Engineer: The target is a bacterial ester cyclase: MSRDNATIVRQFVDDVITQGNIEAAGKYIWEDVVEQVPLPGQGPGLEGLKDILRAMRTGFPDIVFSIQEQITEHDKVASRFEWTGTHNGEFLGIPATGRPVRVWGIVIDRLEEGRIKDTRIIMDTMSLMGQLGVLPPPPTP

The starting nanobody, numbered sequentially along its chain, is: EVQLVESGGGLVQTGDSLRLSCAASGSILDDAILAWFRQAPGKQRELVARVDGQGSTYYADFAKVRFTISRDTAKQTVYLQMSSLRPEDTAVYYCAVFQRMRFYWGQGTQVTVSS

Modelled complex:
């Protein structure tokens, strides 16, 4: 009957994030979606999320977002991901560096009627900043 | 919103000392990292030194002996004391703040070291 929730999340990631069809995000995400861990400056709902996706693609026009594994429980899908890209535009206040990056993280999406209704994400931002050459190595003990 | 204004750059001779200042306005968080970067013509912007909210410092190898970063939390000011300056230190020096997963930059101050 319905596609399973894990498949919907994989299709969202491929279609909207990797392929860049950001205006199609509403096929996978409710307009009133709640981002529980918003990035700085992220506005509410679907439009806020689309703005963040546009910002990522601006910074990394060749972004590839790959789901490495998923765990499902009831209406939630936890996805461990890794994304890659080349820093060819401004991102998080950092002018383009030309450096390639590989960043991993985890996102938990809760779906209602086959679309994401709320979400929370974490990615290894300190590693990203280190790969971009703008933060020092971690402090030694 | 954070705003940063650098001052103290200029033309100096090899061996001179120079002190850069950066005044920050707006909300600086307790866990902010304050830093100096530099960018020579045709090169990438590179970290010179940083100080975190605990007062812990880090220096690039070229800066470890000759440069000192410090902050005055009450005045929201970060300093870079540079000594024994050399022509290769010629660059635009940028003040930066990293907080809330975002970098904020000043406009930069030119330091030129002649032989």
């Amino acid at each position: 009957m319905s596609r399973d929730n894990a498949t919907i999340v994989r299709q969202f990631v491929d279609d909207v994030i990797t392929q860049g069809n950001i205006e199609a995000a509403g096929k996978y995400i409710w307009e009133d979606v709640v981002e529980q861990v918003p990035l700085p400056g992220q506005g509410p709902g679907l439009e806020g999320l689309k703005d963040i996706l546009r910002a990522m693609r601006t910074g990394f026009p060749d972004i590839v977002f790959s789901i490495q594994e998923q765990i499902t429980e009831h209406d939630k899908v936890a996805s461990r991901f890794e994304w890659t890209g080349t820093h060819n535009g401004e991102f998080l206040g950092i002018p383009a560096t030309g450096r390639p990056v590989r960043v991993w993280g985890i996102v938990i999406d809760r779906l209602e009627e086959g679309r994401i209704k709320d979400t929370r994400i974490i990615m290894d931002t300190m590693s990203l900043m280190g790969q971009l050459g703008v933060l020092p190595p971690p402090p030694t003990p | 919103e954070v705003q940063l204004v650098e001052s103290g750059g200029g033309l100096v001779q090899t061996g001179d000392s120079l002190r850069l200042s950066c005044a920050a306005s707006g909300s600086i968080l307790d866990d902010a990292i304050l830093a100096w970067f530099r960018q020579a013509p045709g090169k990438q912007r590179e970290l010179v030194a940083r100080v975190d909210g605990q007062g812990s410092t880090y220096y690039a190898d070229f800066a470890k002996v000759r440069f000192t970063i410090s902050r005055d939390t009450a005045k929201q000011t970060v300093y870079l004391q540079m000594s024994s300056l050399r022509p290769e230190d010629t660059a635009v020096y940028y003040c930066a703040v990293f907080q809330r997963m975002r970098f904020y930059w000043g406009q930069g101050t030119q330091v030129t070291v002649s032989s």

Analyst: Every structure and every effect on binding discussed here comes from computation, not from experiment.

Engineer: Is F103H, in the binder's CDR3, better, worse or the same as the starting design for binding?

Analyst: Far worse, by prediction. F103 rests against target I94, V134 and L135, and its backbone hydrogen bonds to that of target L92. With histidine, the binder cannot be placed reliably, so the new contacts are unknown. A smaller, polar ring probably suits this greasy patch poorly. The starting design remains the running best.

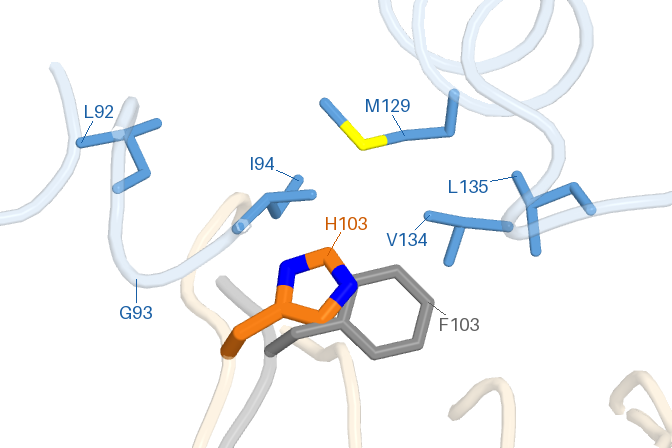
Binder replacement F103H is shown near target L92, I94, V134 and L135, with the old side chain gray, the new one orange and target residues blue. These views use one predicted model apiece and draw its polar contacts as dashes; the text follows the consensus of the predictions, so the two can differ.

Engineer: How does a variant with F98Y and R102Y, both in CDR3, bind compared with the running best?

Analyst: It is predicted to bind more tightly, and both replacements carry forward. Y98 keeps the phenylalanine's contacts with target M129 and L135. Y102 gives up the arginine's salt bridge to target E90 but still lies against L92 and G93. Binder F103 now also meets target G93, and binder W105 meets target P95. Closer packing along this loop may outweigh the lost charge pair, though neither replacement can take the credit alone.

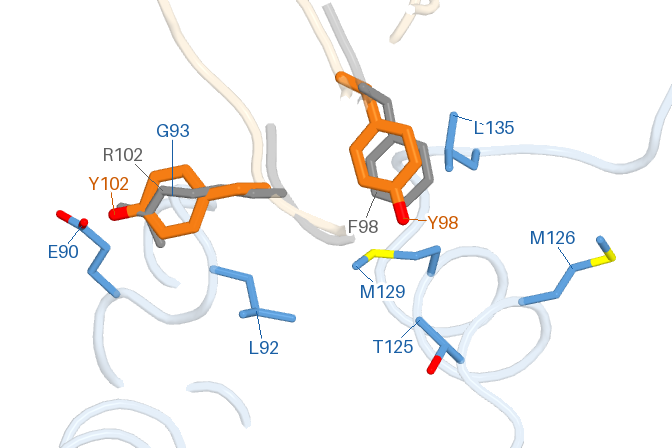
Binder replacements F98Y and R102Y are shown with target E90, L92, G93, M129 and L135.

Engineer: Would you label R50S, in CDR2, a gain, a loss or neutral for binding?

Analyst: A large predicted gain, so it joins the running best. Beforehand, R50 only grazes the target from L135 to P138. Serine just brushes P136, while binder L47 picks up a contact with target L135. Since serine adds so little itself, the benefit probably comes from removing a bulky, charged group from a nonpolar stretch that offers it no partner.

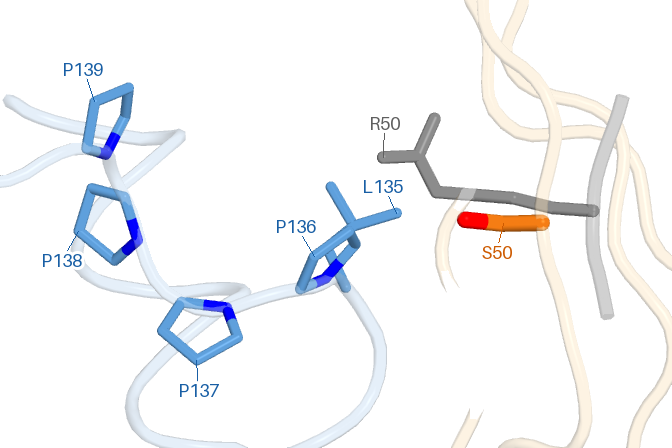
Binder replacement R50S is shown beside target L135 through P139.

Engineer: After I33L in CDR1 and M101L in CDR3, how well does this binder bind?

Analyst: Better than before, by prediction, and both are kept. I33 sits against target L135, whereas L33 only skims L135 and P136. At binder position 101, leucine keeps the contact with target T125 and trades L39 for P40. A branched, less flexible side chain may fit there more neatly, but the contacts do not clearly explain the gain or show which replacement supplies it.

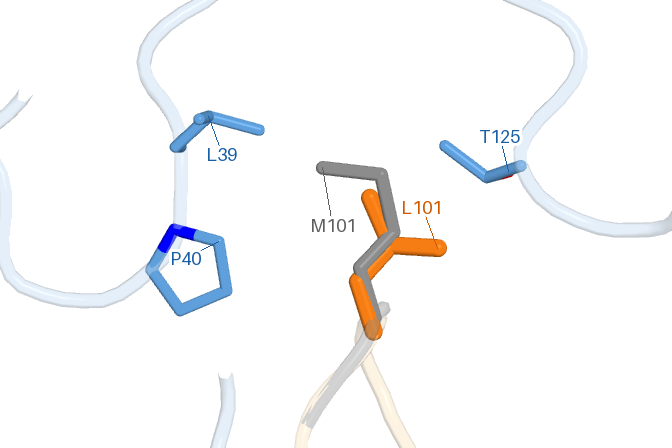
Binder replacement M101L is shown with target L39, P40 and T125.

Engineer: Should I be worried or hopeful about Y58D, in CDR2, together with Y102R?

Analyst: Worried, as binding is predicted to worsen sharply. Y58 lies against target P136 and P137, while aspartate reaches only P136. R102 restores the salt bridge to target E90 and still meets L92 and G93, but binder F103 loses its packing against G93, and binder L47 loses target P136. The salt bridge evidently cannot rescue this pair, and the running best stands.

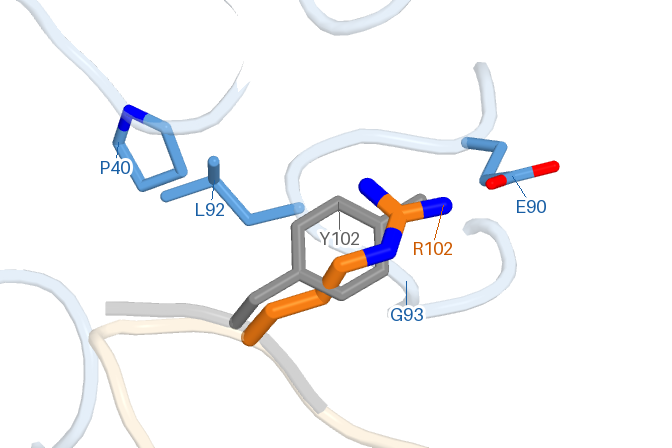
Binder replacement Y102R is shown with target P40, E90, L92 and G93.

Engineer: Is Y58E with Y102F better, worse or the same as the running best?

Analyst: Much worse in the prediction, so neither is kept. Glutamate holds on to target P136 but not P137. F102 meets target L92 and G93 as tyrosine does, yet binder F103 and W105 lose their packing against target G93 and P95, respectively. Either the charge beside the prolines or the missing hydroxyl could contribute, and this trial cannot separate them.

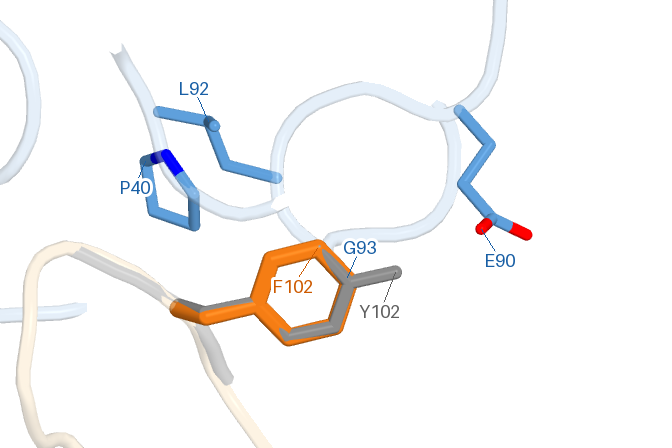
Binder replacement Y102F is shown with target P40, E90, L92 and G93.

Engineer: How does Y58L alone compare with the running best?

Analyst: Its computed binding is far weaker, so tyrosine stays. Leucine touches target P136 but misses P137, and binder L47 also slips off P136. This isolates position 58 and suggests that being hydrophobic is not enough. Proline rings stack well on aromatic faces, which leucine cannot offer.

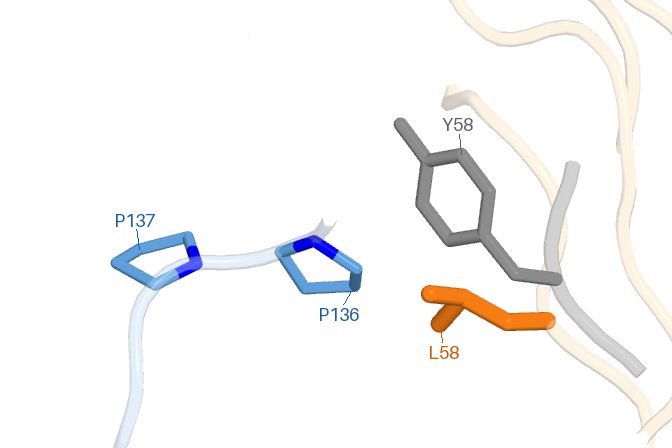
Binder replacement Y58L is shown with target P136 and P137.

Engineer: Is Y98F with Y102R a gain, a loss or neutral?

Analyst: A large predicted loss, and both tyrosines stay. F98 keeps target M129 and L135 and adds M126. R102 regains the salt bridge to target E90 and keeps L92, but neither it nor binder F103 now rests on target G93. Undoing the earlier pair supports its value, again without dividing the credit.

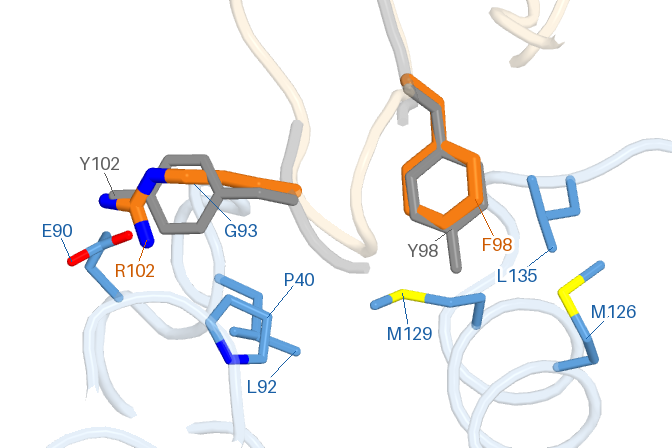
Binder replacements Y98F and Y102R are shown with target E90, L92, G93, M126, M129 and L135.

Engineer: After Y58V, how well does the binder bind?

Analyst: Far less well, by prediction, so it is dropped. Valine retains target P136 and loses P137, with no contact lost elsewhere. That strengthens the inference that the tyrosine matters because its broad ring spans the neighboring prolines.

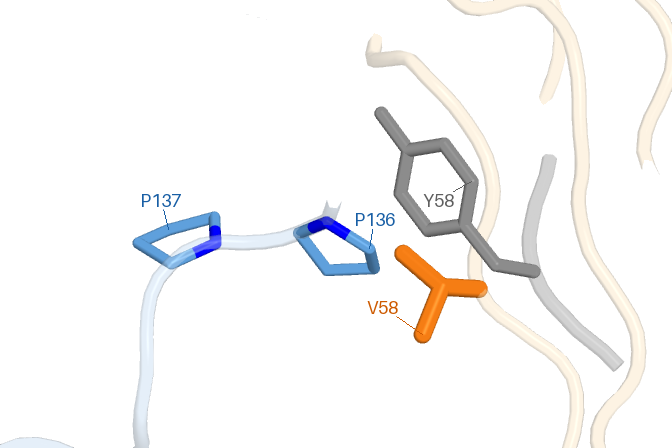
Binder replacement Y58V is shown with target P136 and P137.

Engineer: Should L33K with Y58D worry me or encourage me?

Analyst: It should worry you, since binding is expected to fall steeply. K33 settles against target L135, which leucine only skims, but D58 again lacks the tyrosine's contact with target P137. Losing that ring could account for the result, so the lysine's own effect is unclear. Neither carries forward.

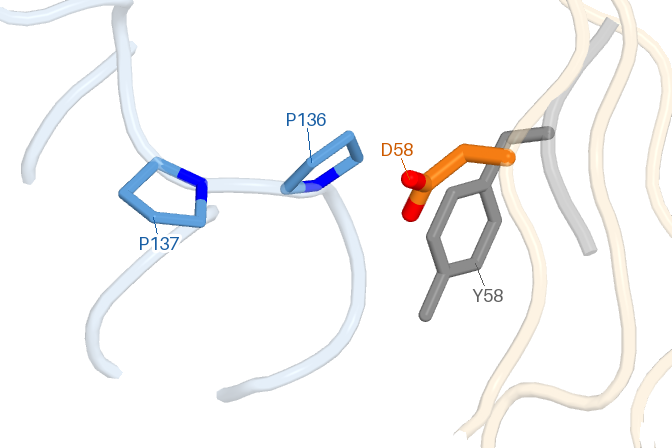
Binder replacement Y58D is shown with target P136 and P137.

Engineer: Does Y98M with Y102N come out better, worse or the same?

Analyst: Far worse for predicted binding, leaving the running best unchanged. Y98 lies against target M129 and L135, and Y102 against target L92 and G93. Without them, no dependable arrangement of the complex emerges. Removing both rings may cost too much packing, but there are no new contacts to check that against.

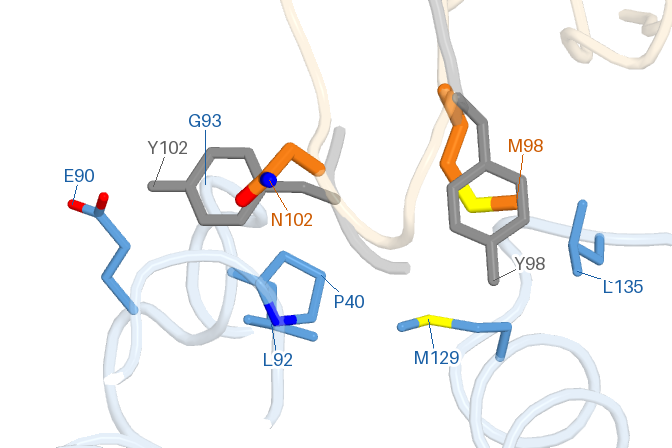
Binder replacements Y98M and Y102N are shown with target L92, G93, M129 and L135.

Engineer: Describe how Y102L with F103L binds compared with the running best.

Analyst: Much more weakly, as modelled, so both are set aside. L102 still meets target L92. L103 keeps the backbone hydrogen bond to L92 and the contacts with target I94 and V134. Both positions lose target G93, however. Glycine leaves its backbone exposed, and flat rings may cover that surface better than branched side chains do.

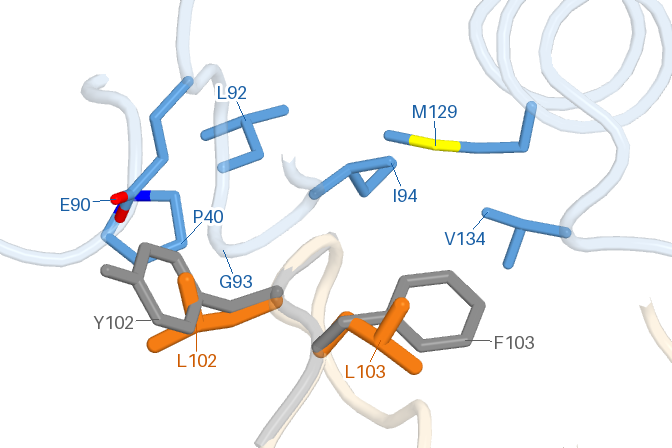
Binder replacements Y102L and F103L are shown with target L92, G93, I94 and V134.

Engineer: Gain, loss or neutral for L33Q with Y102T?

Analyst: A large computed loss, and neither is kept. Q33, like leucine, only brushes target L135 and P136. T102 merely grazes target P40 and L92, where tyrosine lies against L92 and G93, and binder F103 loses G93 too. The contacts point toward position 102, though a cost from glutamine cannot be excluded.

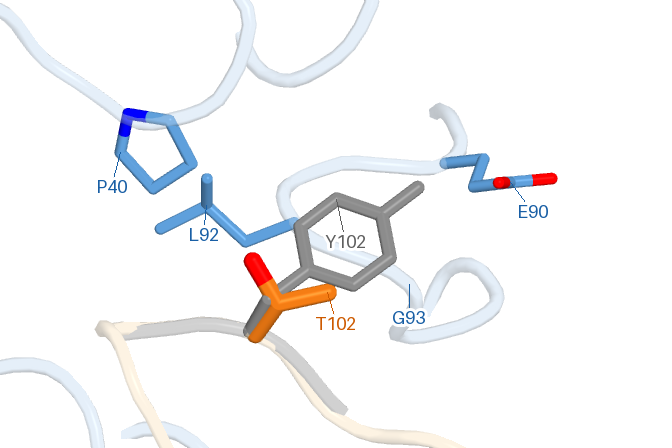
Binder replacement Y102T is shown with target P40, E90, L92 and G93.

Engineer: How well does it bind after L101M and F103T?

Analyst: Much less well, the prediction says, so the running best holds. M101 keeps target T125 and shifts from P40 back to L39. T103 preserves the backbone hydrogen bond to target L92 but loses the ring's packing against G93, I94 and V134. That is the likelier cause, and the hydrogen bond alone appears insufficient.

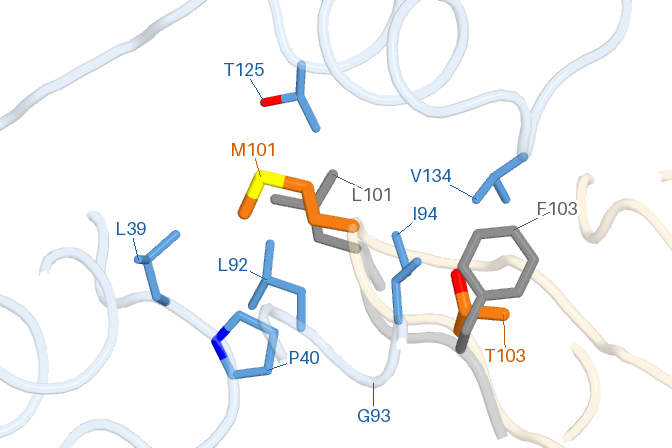
Binder replacements L101M and F103T are shown with target L39, P40, L92, G93, I94, T125 and V134.

Engineer: Should I be worried or hopeful about Y98V?

Analyst: Worried, because predicted binding drops greatly, and Y98 stays. Tyrosine reaches target M129 and L135, while valine makes no consistent contact with the target. Binder F103 picks up M129, but that does not compensate. Valine seems too short to bridge the gap.

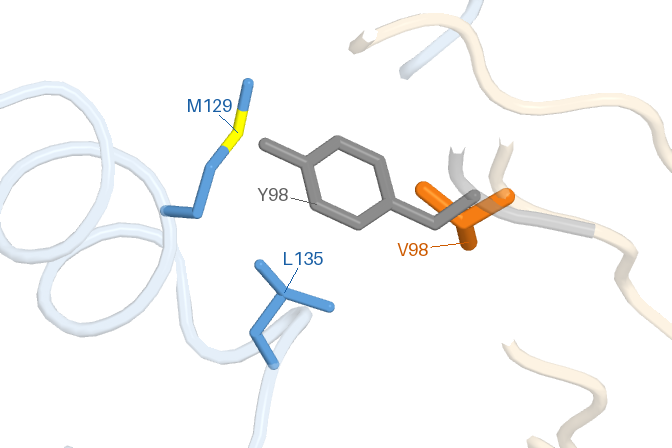
Binder replacement Y98V is shown with target M129 and L135.

Engineer: Is Y98W with L101S better, worse or the same as the running best?

Analyst: Far worse, as computed, and neither is adopted. W98 keeps target M129 and L135 and adds T125. S101 only skims target L92 and T125, giving up leucine's packing against P40 and T125, and binder F103 loses target G93. Serine may be too small or tryptophan too bulky, and the pair leaves that open.

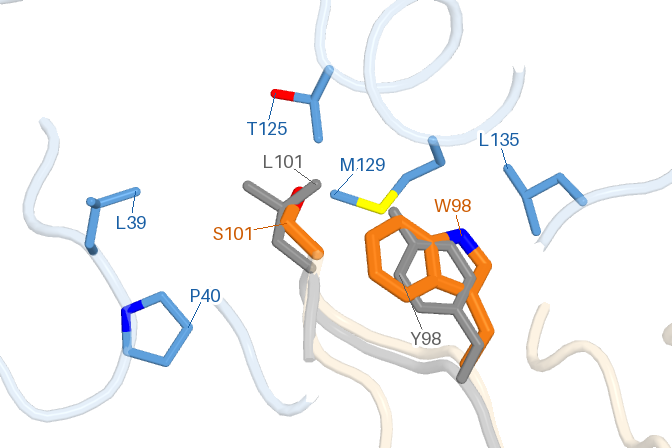
Binder replacements Y98W and L101S are shown with target P40, T125, M129 and L135.

Engineer: Which design is best overall?

Analyst: The one carrying I33L, R50S, F98Y, M101L and R102Y. It is predicted to bind far better than the start, with a confidently modelled interface. Its sequence is: EVQLVESGGGLVQTGDSLRLSCAASGSILDDALLAWFRQAPGKQRELVASVDGQGSTYYADFAKVRFTISRDTAKQTVYLQMSSLRPEDTAVYYCAVYQRLYFYWGQGTQVTVSS

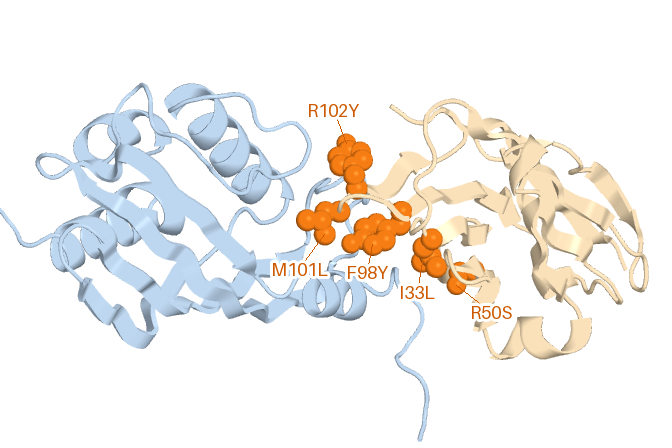
The whole final complex is shown with the target pale blue, the binder pale orange and side chains that differ from the start as orange spheres.

Engineer: What does this target want from a binder?

Analyst: The predictions favor aromatic side chains laid over its largely nonpolar loops. Single replacements give the clearest support for binder Y58 across target P136 and P137, binder Y98 against target M129 and L135, and binder F103 against target G93, I94 and V134, with its backbone bonded to L92. They also favor a small residue, serine, over arginine at binder position 50.

Paired replacements favor, less certainly, binder Y102 over target L92 and G93, and binder L101 against target P40 and T125. The preference at binder position 33 is unresolved. The framework contributes untested contacts as well: F37 with target V134, L47 with target P136, and hydrogen bonds from Q44 and W105 to the target backbone at T97 and G93, respectively.

The predictions favor avoiding acidic or aliphatic residues at binder position 58, a short side chain at 98, and smaller or polar ones at 103. They give no support for trading binder Y102 for a salt bridge to target E90.